# Minibinder variants against a Prevotellaceae von Willebrand factor type A domain protein

The target is a von Willebrand factor type A domain protein from Prevotellaceae.

Target sequence: MTTEGQEKTTTLWVLLDVSNCMRGATIESARNVLQQYVLSQLMMSGLKISLITFGNTASLLTDEPSAIEEFQLPEEFTIGGMCNLSDALSLCNNLIAQDDKILLLTKGYTTDSYGNQNHILDNDCHVVMLDSSSNRVPVTLSSYFSGRLKVYNMKEESLKELSVNLKCVIK

Starting binder sequence: HEDEDLSSSERRRRRRREIDRKFDELDEKLKEFVERFDERLEEALRRGGAGAADVVQDFREGFNGFYDQFAELERELERVA

In silico complex, binder last:
Amino acid sequence: MTTEGQEKTTTLWVLLDVSNCMRGATIESARNVLQQYVLSQLMMSGLKISLITFGNTASLLTDEPSAIEEFQLPEEFTIGGMCNLSDALSLCNNLIAQDDKILLLTKGYTTDSYGNQNHILDNDCHVVMLDSSSNRVPVTLSSYFSGRLKVYNMKEESLKELSVNLKCVIK
Amino acid sequence: HEDEDLSSSERRRRRRREIDRKFDELDEKLKEFVERFDERLEEALRRGGAGAADVVQDFREGFNGFYDQFAELERELERVA
């Protein structure tokens, strides 16, 4: 068993919307999704996790990804600003490895313009549409991704599918 | 001093609730605005993309307005925090 053998460990990059539209119940719903359908389900998976929050600008929670077992969500998030997804993707793109996964939690009210050039190609990308019972994604959000975006809503069966798909090592 | 502190605390809580209502109203307006933007943009893209840049331009001032209004509410919140 290797203490150094995790040279190419996959990281799950969580991009959490903390803009003003997330105030109140919505940020609590995002926390619940992360705790119940992500962190608890990926225990002992061998994945690492990193959290980027974004409002007007994106912020990385820690300098390095953590093992899922060691990761703790902040007790509170500072909510503010507009949903600058472009900044979050730009920050993520500077750090992400080819085999890493992306999980975006948002209401989809991105304020960046259509045609932004920050795309994350070839990664396994997932979005949870908060406060939604459908998988409809605004064009402004989907335009940041090259068609490899898996979409989830707040229905229990959809969130269970998220858990299953995040555990999938190959696809 | 105690009566003034209690009255001051109640004014602060009342102001905070007022600010929270303004956030909720602005959030609902932004939601409606984004839905209209997305509908217009989706239509332009369905027609081969002609006019997509015009839709973005038409909505830019509105997005800037929401940014400014939210920033002002954030400043108001800081003053009562």

All structures are computed, and every statement about binding rests on prediction rather than measurement.

## Contacts near target Tyr114, Arg23 and Lys107

The starting binder serves as the reference for L41Y/E42D/V56L. Its Leu41 and Val56 rest against target Tyr114, while Glu42 touches target Val139 and forms a salt bridge with Arg136. The variant ranks far lower. No reliable complex is predicted, although crowding around target Tyr114 is a possible cause.

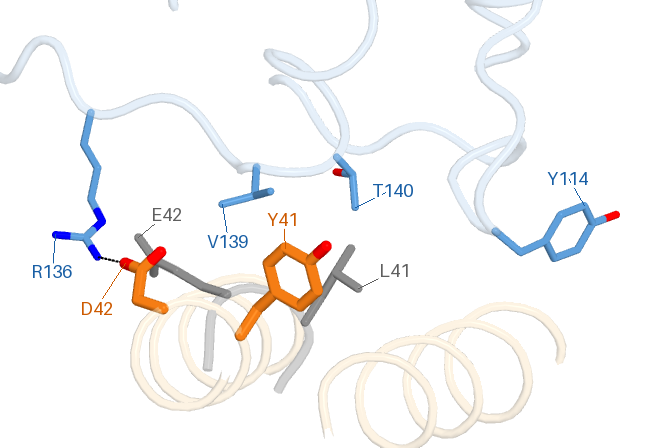
L41Y and E42D near target Tyr114, Arg136 and Val139, with old side chains gray, new ones orange and target residues blue. Here and below, any dashes link polar atoms that lie close in one sampled model; the text counts only contacts that most of the models share.

F23N/L45K/R60V replaces binder Phe23, which lies against target Asn20 and Arg23, along with Leu45 at target Tyr114 and Arg60, which grazes target Ser113. Predicted affinity is much lower. The binding mode is uncertain, and the loss of hydrophobic surface may contribute.

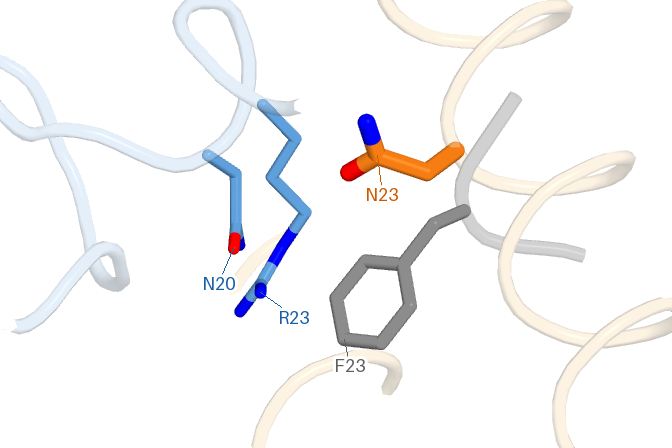
F23N beside target Asn20 and Arg23.

In D27Y/K31L/E74L, the original Asp27 touches target Cys21 and pairs with Lys107, and Lys31 lies on target Tyr109. Binder Glu74 hydrogen-bonds to target Asn20 and the Gly81 backbone. This combination ranks far worse. The binder shifts, with Tyr27 bonding to the target Lys107 backbone, Leu31 staying on target Tyr109 and Leu74 meeting target Gly81 and Met82. The Lys107 salt bridge and the Glu74 hydrogen bonds disappear, and the new contacts apparently do not compensate.

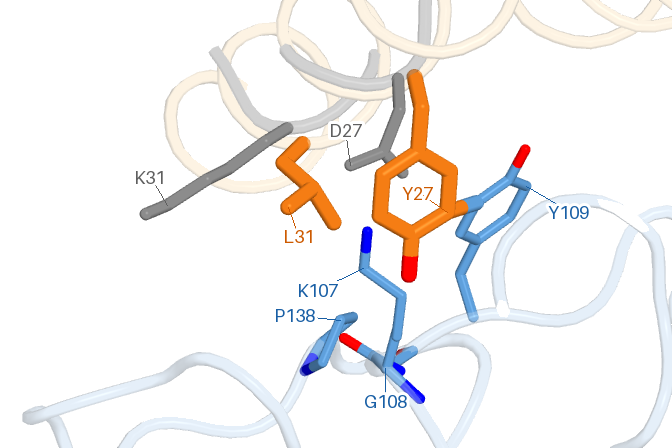
D27Y and K31L near target Lys107 and Tyr109, with the old binder laid onto the new pose.

L45M/F66Y/L77H alters binder Leu45 at target Tyr114, together with Phe66 and Leu77, which only brush target Met82 and Arg23, respectively. The set is predicted to be strongly deleterious. Without a dependable model of the complex, the cause remains open.

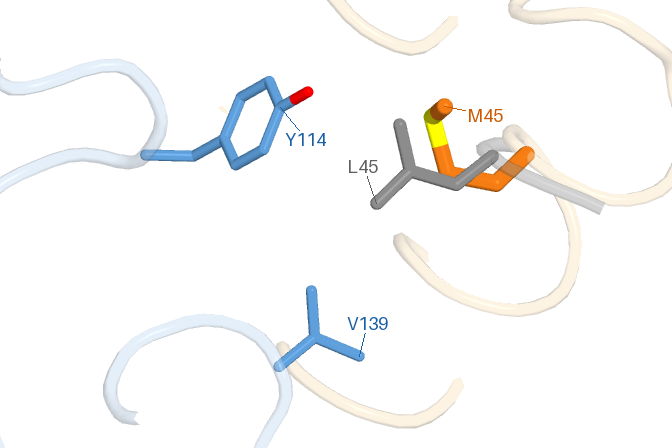
L45M near target Tyr114 and Val139, laid onto the earlier design's pose.

D27E/E42K/L77I changes the binder's salt-bridge partners for target Lys107 and Arg136, plus the peripheral Leu77 near target Arg23. It ranks far below the reference. Its placement is unresolved, but a lysine facing target Arg136 could turn attraction into repulsion.

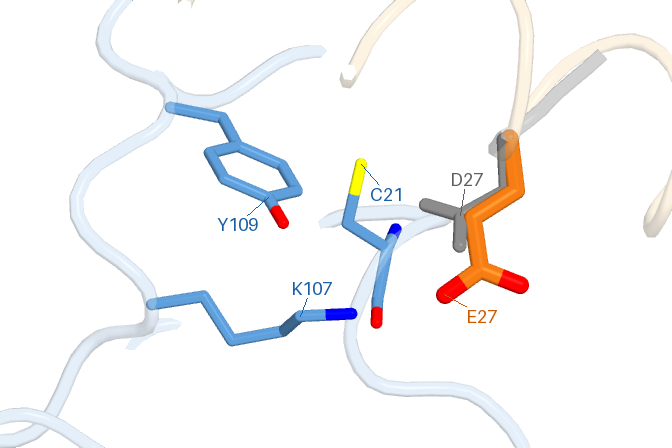
D27E near target Cys21, Lys107 and Tyr109, laid onto the earlier design's pose.

## The surface around target Met82 and Asn20

V34I/F63L/F70W resizes binder Val34 at target Tyr109, Phe63 at target Thr111, and Phe70 at target Asn20 and Met82. Predicted affinity falls sharply, and no trustworthy complex emerges. All the new residues remain hydrophobic, suggesting that shape matters as well.

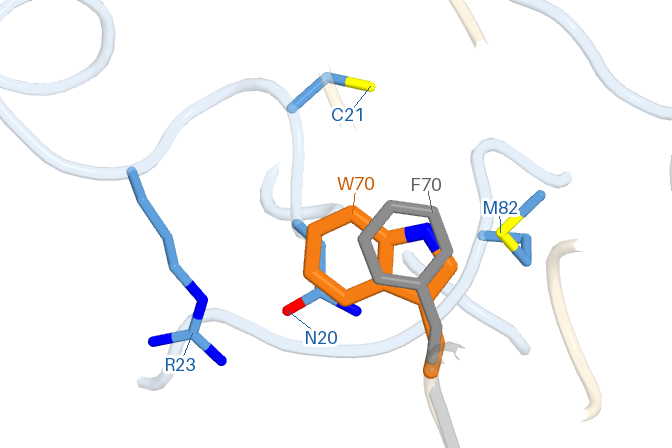
F70W near target Asn20 and Met82, laid onto the earlier design's pose.

With D27E/L30E/F37L, the replacements fall on binder Asp27 at target Cys21 and Lys107, Leu30 at target Met82, and Phe37 at target Thr140. The variant ranks much worse and cannot be placed with confidence. Burying a carboxylate against the target's nonpolar methionine would plausibly be costly.

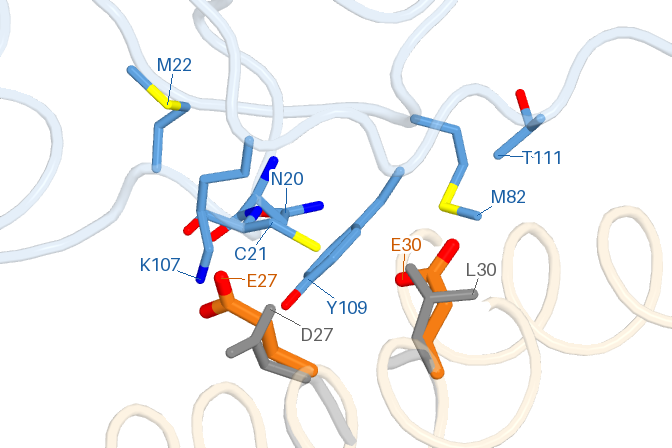
D27E and L30E near target Cys21, Met82 and Lys107, laid onto the earlier design's pose.

F66W/F70Y/E74L involves binder Phe66 at the fringe of target Met82, Phe70 against target Asn20 and Met82, and Glu74, bonded to target Asn20 and Gly81. It ranks lower. The binder moves: Trp66 reaches target Thr111, Tyr70 hydrogen-bonds to target Asn20, and Leu74 contacts target Asn20, Gly81 and Met82. Binder Asp27 trades target Lys107 for Arg23. Leucine cannot reproduce the glutamate's hydrogen bonds, which may explain part of the decline.

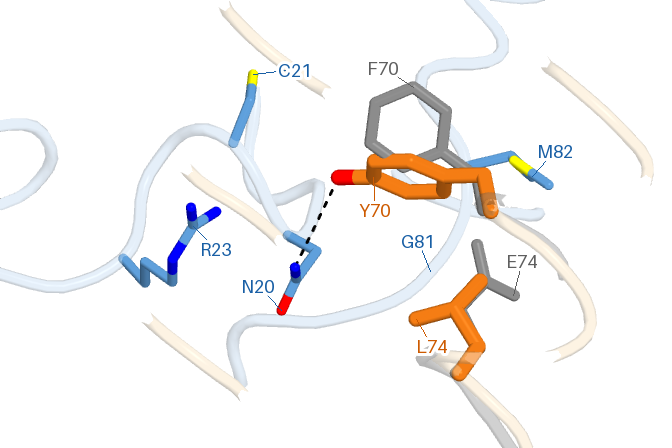
E74L and F70Y near target Asn20, Gly81 and Met82, with the old binder laid onto the new pose.

F23H/L45M/F66L replaces binder Phe23 at target Asn20 and Arg23, Leu45 at target Tyr114, and Phe66 at the edge of target Met82. Predicted affinity is far lower. The model offers no reliable contacts to explain why.

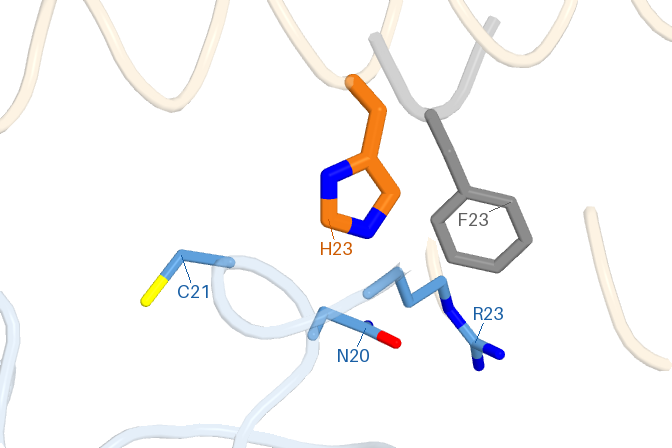
F23H beside target Asn20, Cys21 and Arg23.

D27N/Q57A/F70Y removes the charge of binder Asp27, which touches target Cys21 and pairs with Lys107. It also changes Gln57, which has no stable target contact, and Phe70 at target Asn20 and Met82. The variant ranks far higher and becomes the reference, carrying all three replacements forward.

Binder Asn27 keeps the Cys21 contact and hydrogen-bonds to the target Asn20 backbone. Tyr70 retains the same partners, and Ala57 remains out of contact. Elsewhere, binder Leu45 gains target Val139 and Phe66 settles against target Met82. An amide can donate a hydrogen bond to a backbone carbonyl where a carboxylate cannot, so D27N is a plausible contributor, although its effect is not isolated.

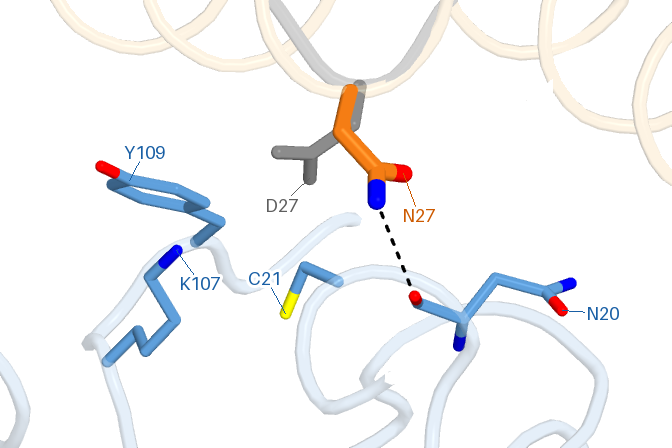
D27N near target Asn20, Cys21 and Lys107.

## The target loop from Thr111 to Tyr114

F23L/R60H/F63N changes binder Phe23 at target Asn20 and Arg23, Phe63 at target Thr111, and Arg60, which has no lasting contact in this reference. The result ranks worse. Leu23 keeps only target Arg23, His60 meets target Ser113, and Asn63 bonds to the target Thr111 backbone. The salt bridge from binder Glu42 to target Arg136 is lost. The new polar contacts may not repay the removal of aromatic surface.

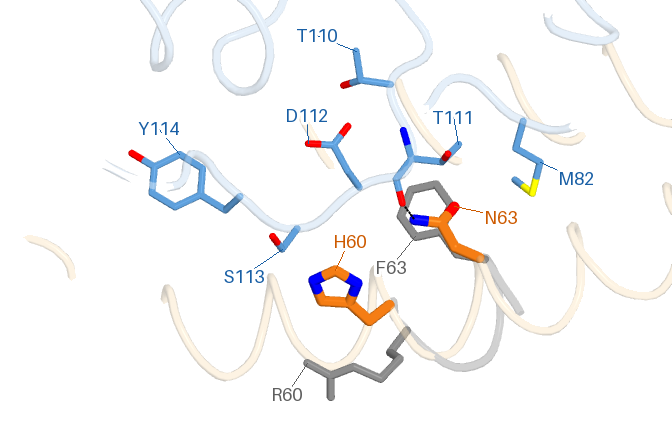
F63N and R60H near target Thr111 and Ser113.

L30M/E42F/F63W acts on binder Leu30 at target Met82, Glu42 at target Arg136 and Val139, and Phe63 at target Thr111. Together the replacements are predicted to be strongly deleterious. Yet Met30 adds target Cys21, and Trp63 spans target Met82, Thr111 and Asp112 while hydrogen-bonding to Thr111. Phe42 keeps target Val139 but loses the salt bridge, and binder Leu45 leaves Val139. These contacts do not readily explain so large a decline.

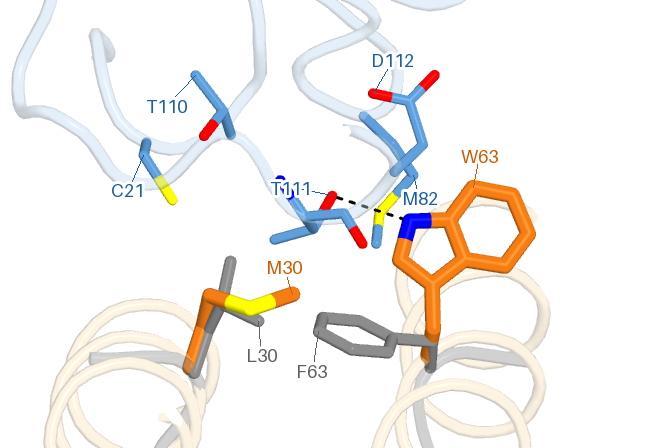
F63W and L30M near target Cys21, Met82, Thr111 and Asp112.

## The target segment from Arg136 to Thr140

E42A/L45F/Y70F replaces binder Glu42 at target Arg136 and Val139, Leu45 at target Tyr114 and Val139, and Tyr70 at target Asn20 and Met82. The combination is predicted to be neutral, and the reference is retained. Ala42 only skims target Val139, Phe45 keeps target Tyr114, and Phe70 preserves its predecessor's contacts. Unless the effects cancel, neither the Glu42 salt bridge nor the Tyr70 hydroxyl appears essential.

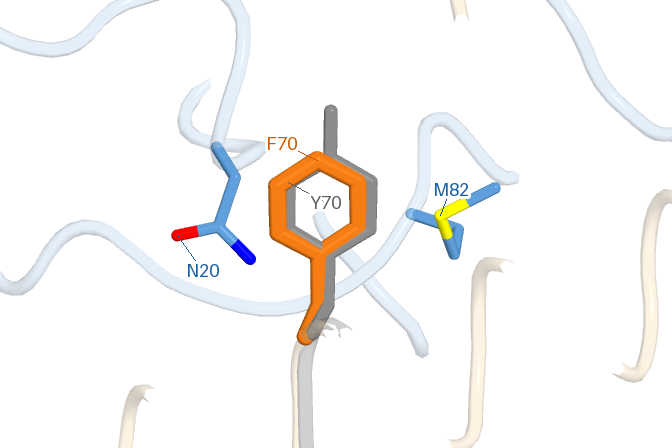
Y70F beside target Asn20 and Met82.

D38E/D54R/Y67E lengthens binder Asp38, which in this reference pairs with target Arg136, touches Pro138 and bonds to the Val139 backbone. It also replaces the noncontacting Asp54, and Tyr67 at target Asn56 and Met82. Predicted affinity is lower. Glu38 keeps target Pro138 and Val139 but exchanges the salt bridge for a hydrogen bond to Thr140, while Arg54 stays out of contact. Glu67 retains only target Met82, which binder Leu30 and Phe66 no longer touch. Poorer coverage of that methionine or the longer acid at position 38 could be responsible.

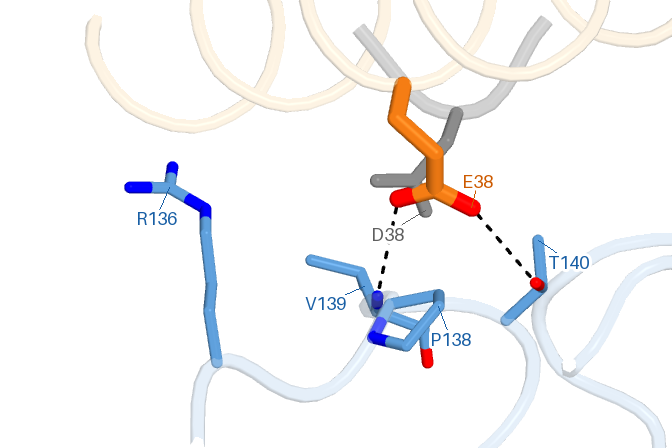
D38E near target Arg136, Pro138, Val139 and Thr140.

D38L/L45A/E74A alters binder Asp38 at target Arg136, Pro138 and Val139, Leu45 at target Tyr114 and Val139, and Glu74 at target Asn20 and Gly81. The variant ranks far lower, with no credible binding mode. Removing hydrogen-bonding groups at both ends of the interface is a likely factor.

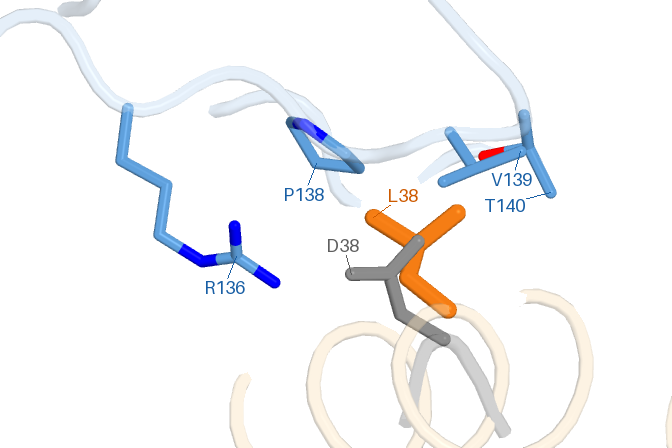
D38L near target Arg136, Pro138 and Val139, laid onto the earlier design's pose.

F23D/D38Y/V56Y replaces binder Phe23 at target Asn20 and Arg23, Asp38 at target Arg136, Pro138 and Val139, and Val56 at target Tyr114. Predicted affinity drops steeply. The complex is unresolved, though a bulky ring at position 38 may be unable to approach the target backbone as aspartate does.

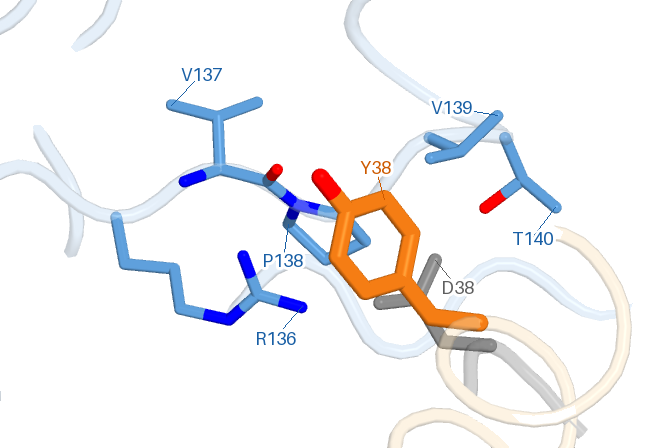
D38Y near target Arg136, Pro138 and Val139, laid onto the earlier design's pose.

## The region around target Tyr109

L30F/V34Y/V56N changes binder Leu30 at target Met82, Val34 at target Tyr109, and Val56 at target Tyr114. This variant ranks higher, and all three replacements enter the reference.

Binder Phe30 spans target Cys21, Met82 and Tyr109. Tyr34 lies against target Tyr109 and Pro138 and hydrogen-bonds to the backbone and side chain of Thr110. Asn56 contacts target Ser113 and Tyr114, bonding to the latter's backbone. Binder Phe59 and Arg60 also engage target Thr111 and Ser113, while Phe37, Leu45 and Phe66 give up target Thr140, Val139 and Met82, respectively. Fuller packing combined with backbone hydrogen bonds probably outweighs these losses, but no single replacement can be credited.

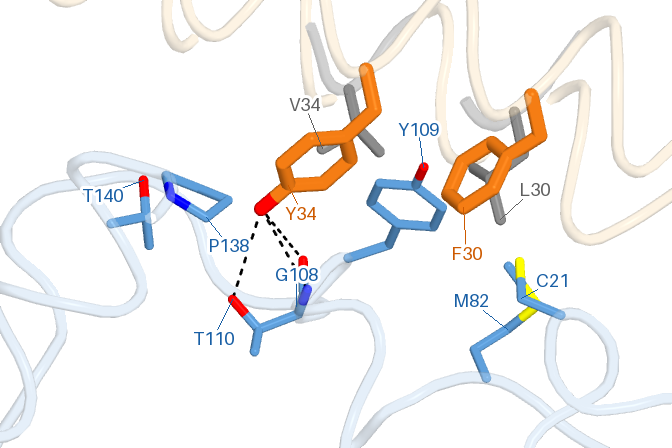
V34Y and L30F near target Cys21, Met82, Tyr109, Thr110 and Pro138.

Y34W/L45K/Y70D replaces binder Tyr34 at target Tyr109, Thr110 and Pro138, Leu45 at target Tyr114, and Tyr70 at target Asn20 and Met82. It ranks far worse. Trp34 keeps the packing and the backbone bond but loses the bond to the target Thr110 side chain. Lys45 moves from target Tyr114 to Val139, and Asp70 hydrogen-bonds to target Asn20 while remaining against Met82. Binder Arg60 loses its hydrogen bonds, and binder Arg16 approaches the like-charged target Arg23. Placing charges against nonpolar target residues may add to the penalty.

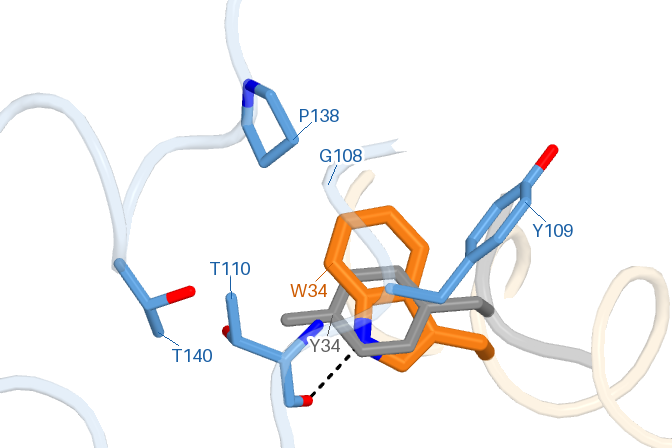
Y34W near target Tyr109, Thr110 and Pro138.

## What the predictions favor at this interface

The best design is D27N/L30F/V34Y/V56N/Q57A/F70Y, which ranks far above the starting binder and has a confidently predicted interface.

Final binder sequence: HEDEDLSSSERRRRRRREIDRKFDELNEKFKEFYERFDERLEEALRRGGAGAADVNADFREGFNGFYDQYAELERELERVA

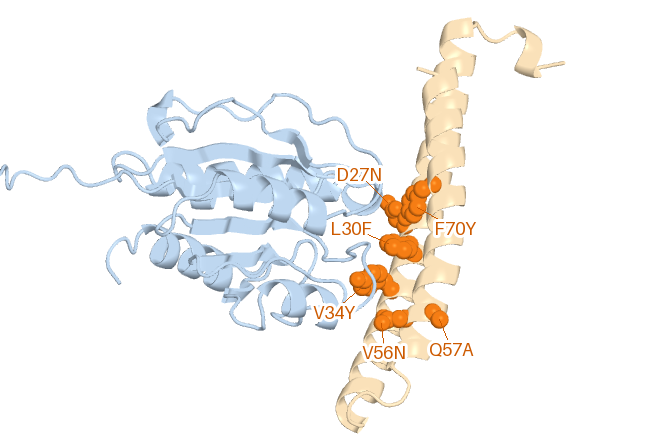
The final complex, with the target pale blue, the binder pale orange and side chains that differ from the start as orange spheres.

Because every variant combines replacements, preferences at individual positions are inferences. The predictions favor an aromatic surface, with binder Phe30, Phe63, Tyr67 and Tyr70 around target Met82, Tyr34 against target Tyr109 and Pro138, and Phe23 against target Arg23. Phenylalanine also appears acceptable at position 70. Binder Leu41 and Leu45 supply nonpolar contact with target Tyr114.

Around this surface, the predictions favor polar side chains that reach the target backbone: binder Asn27 to target Asn20, Tyr34 to Thr110, Asp38 to Val139, Asn56 to Tyr114, Arg60 to Thr111, and Glu74 to Gly81. The salt bridges from binder positions 27 and 42 appear more dispensable.

Every variant that replaces binder Phe23, Asp38, Phe63 or Glu74 ranks lower, as does every variant with a charge introduced at position 30, 45, 67 or 70, so these changes are best avoided. Bulk alone is not favored either, since all tryptophan-containing variants rank worse, even where they add contacts.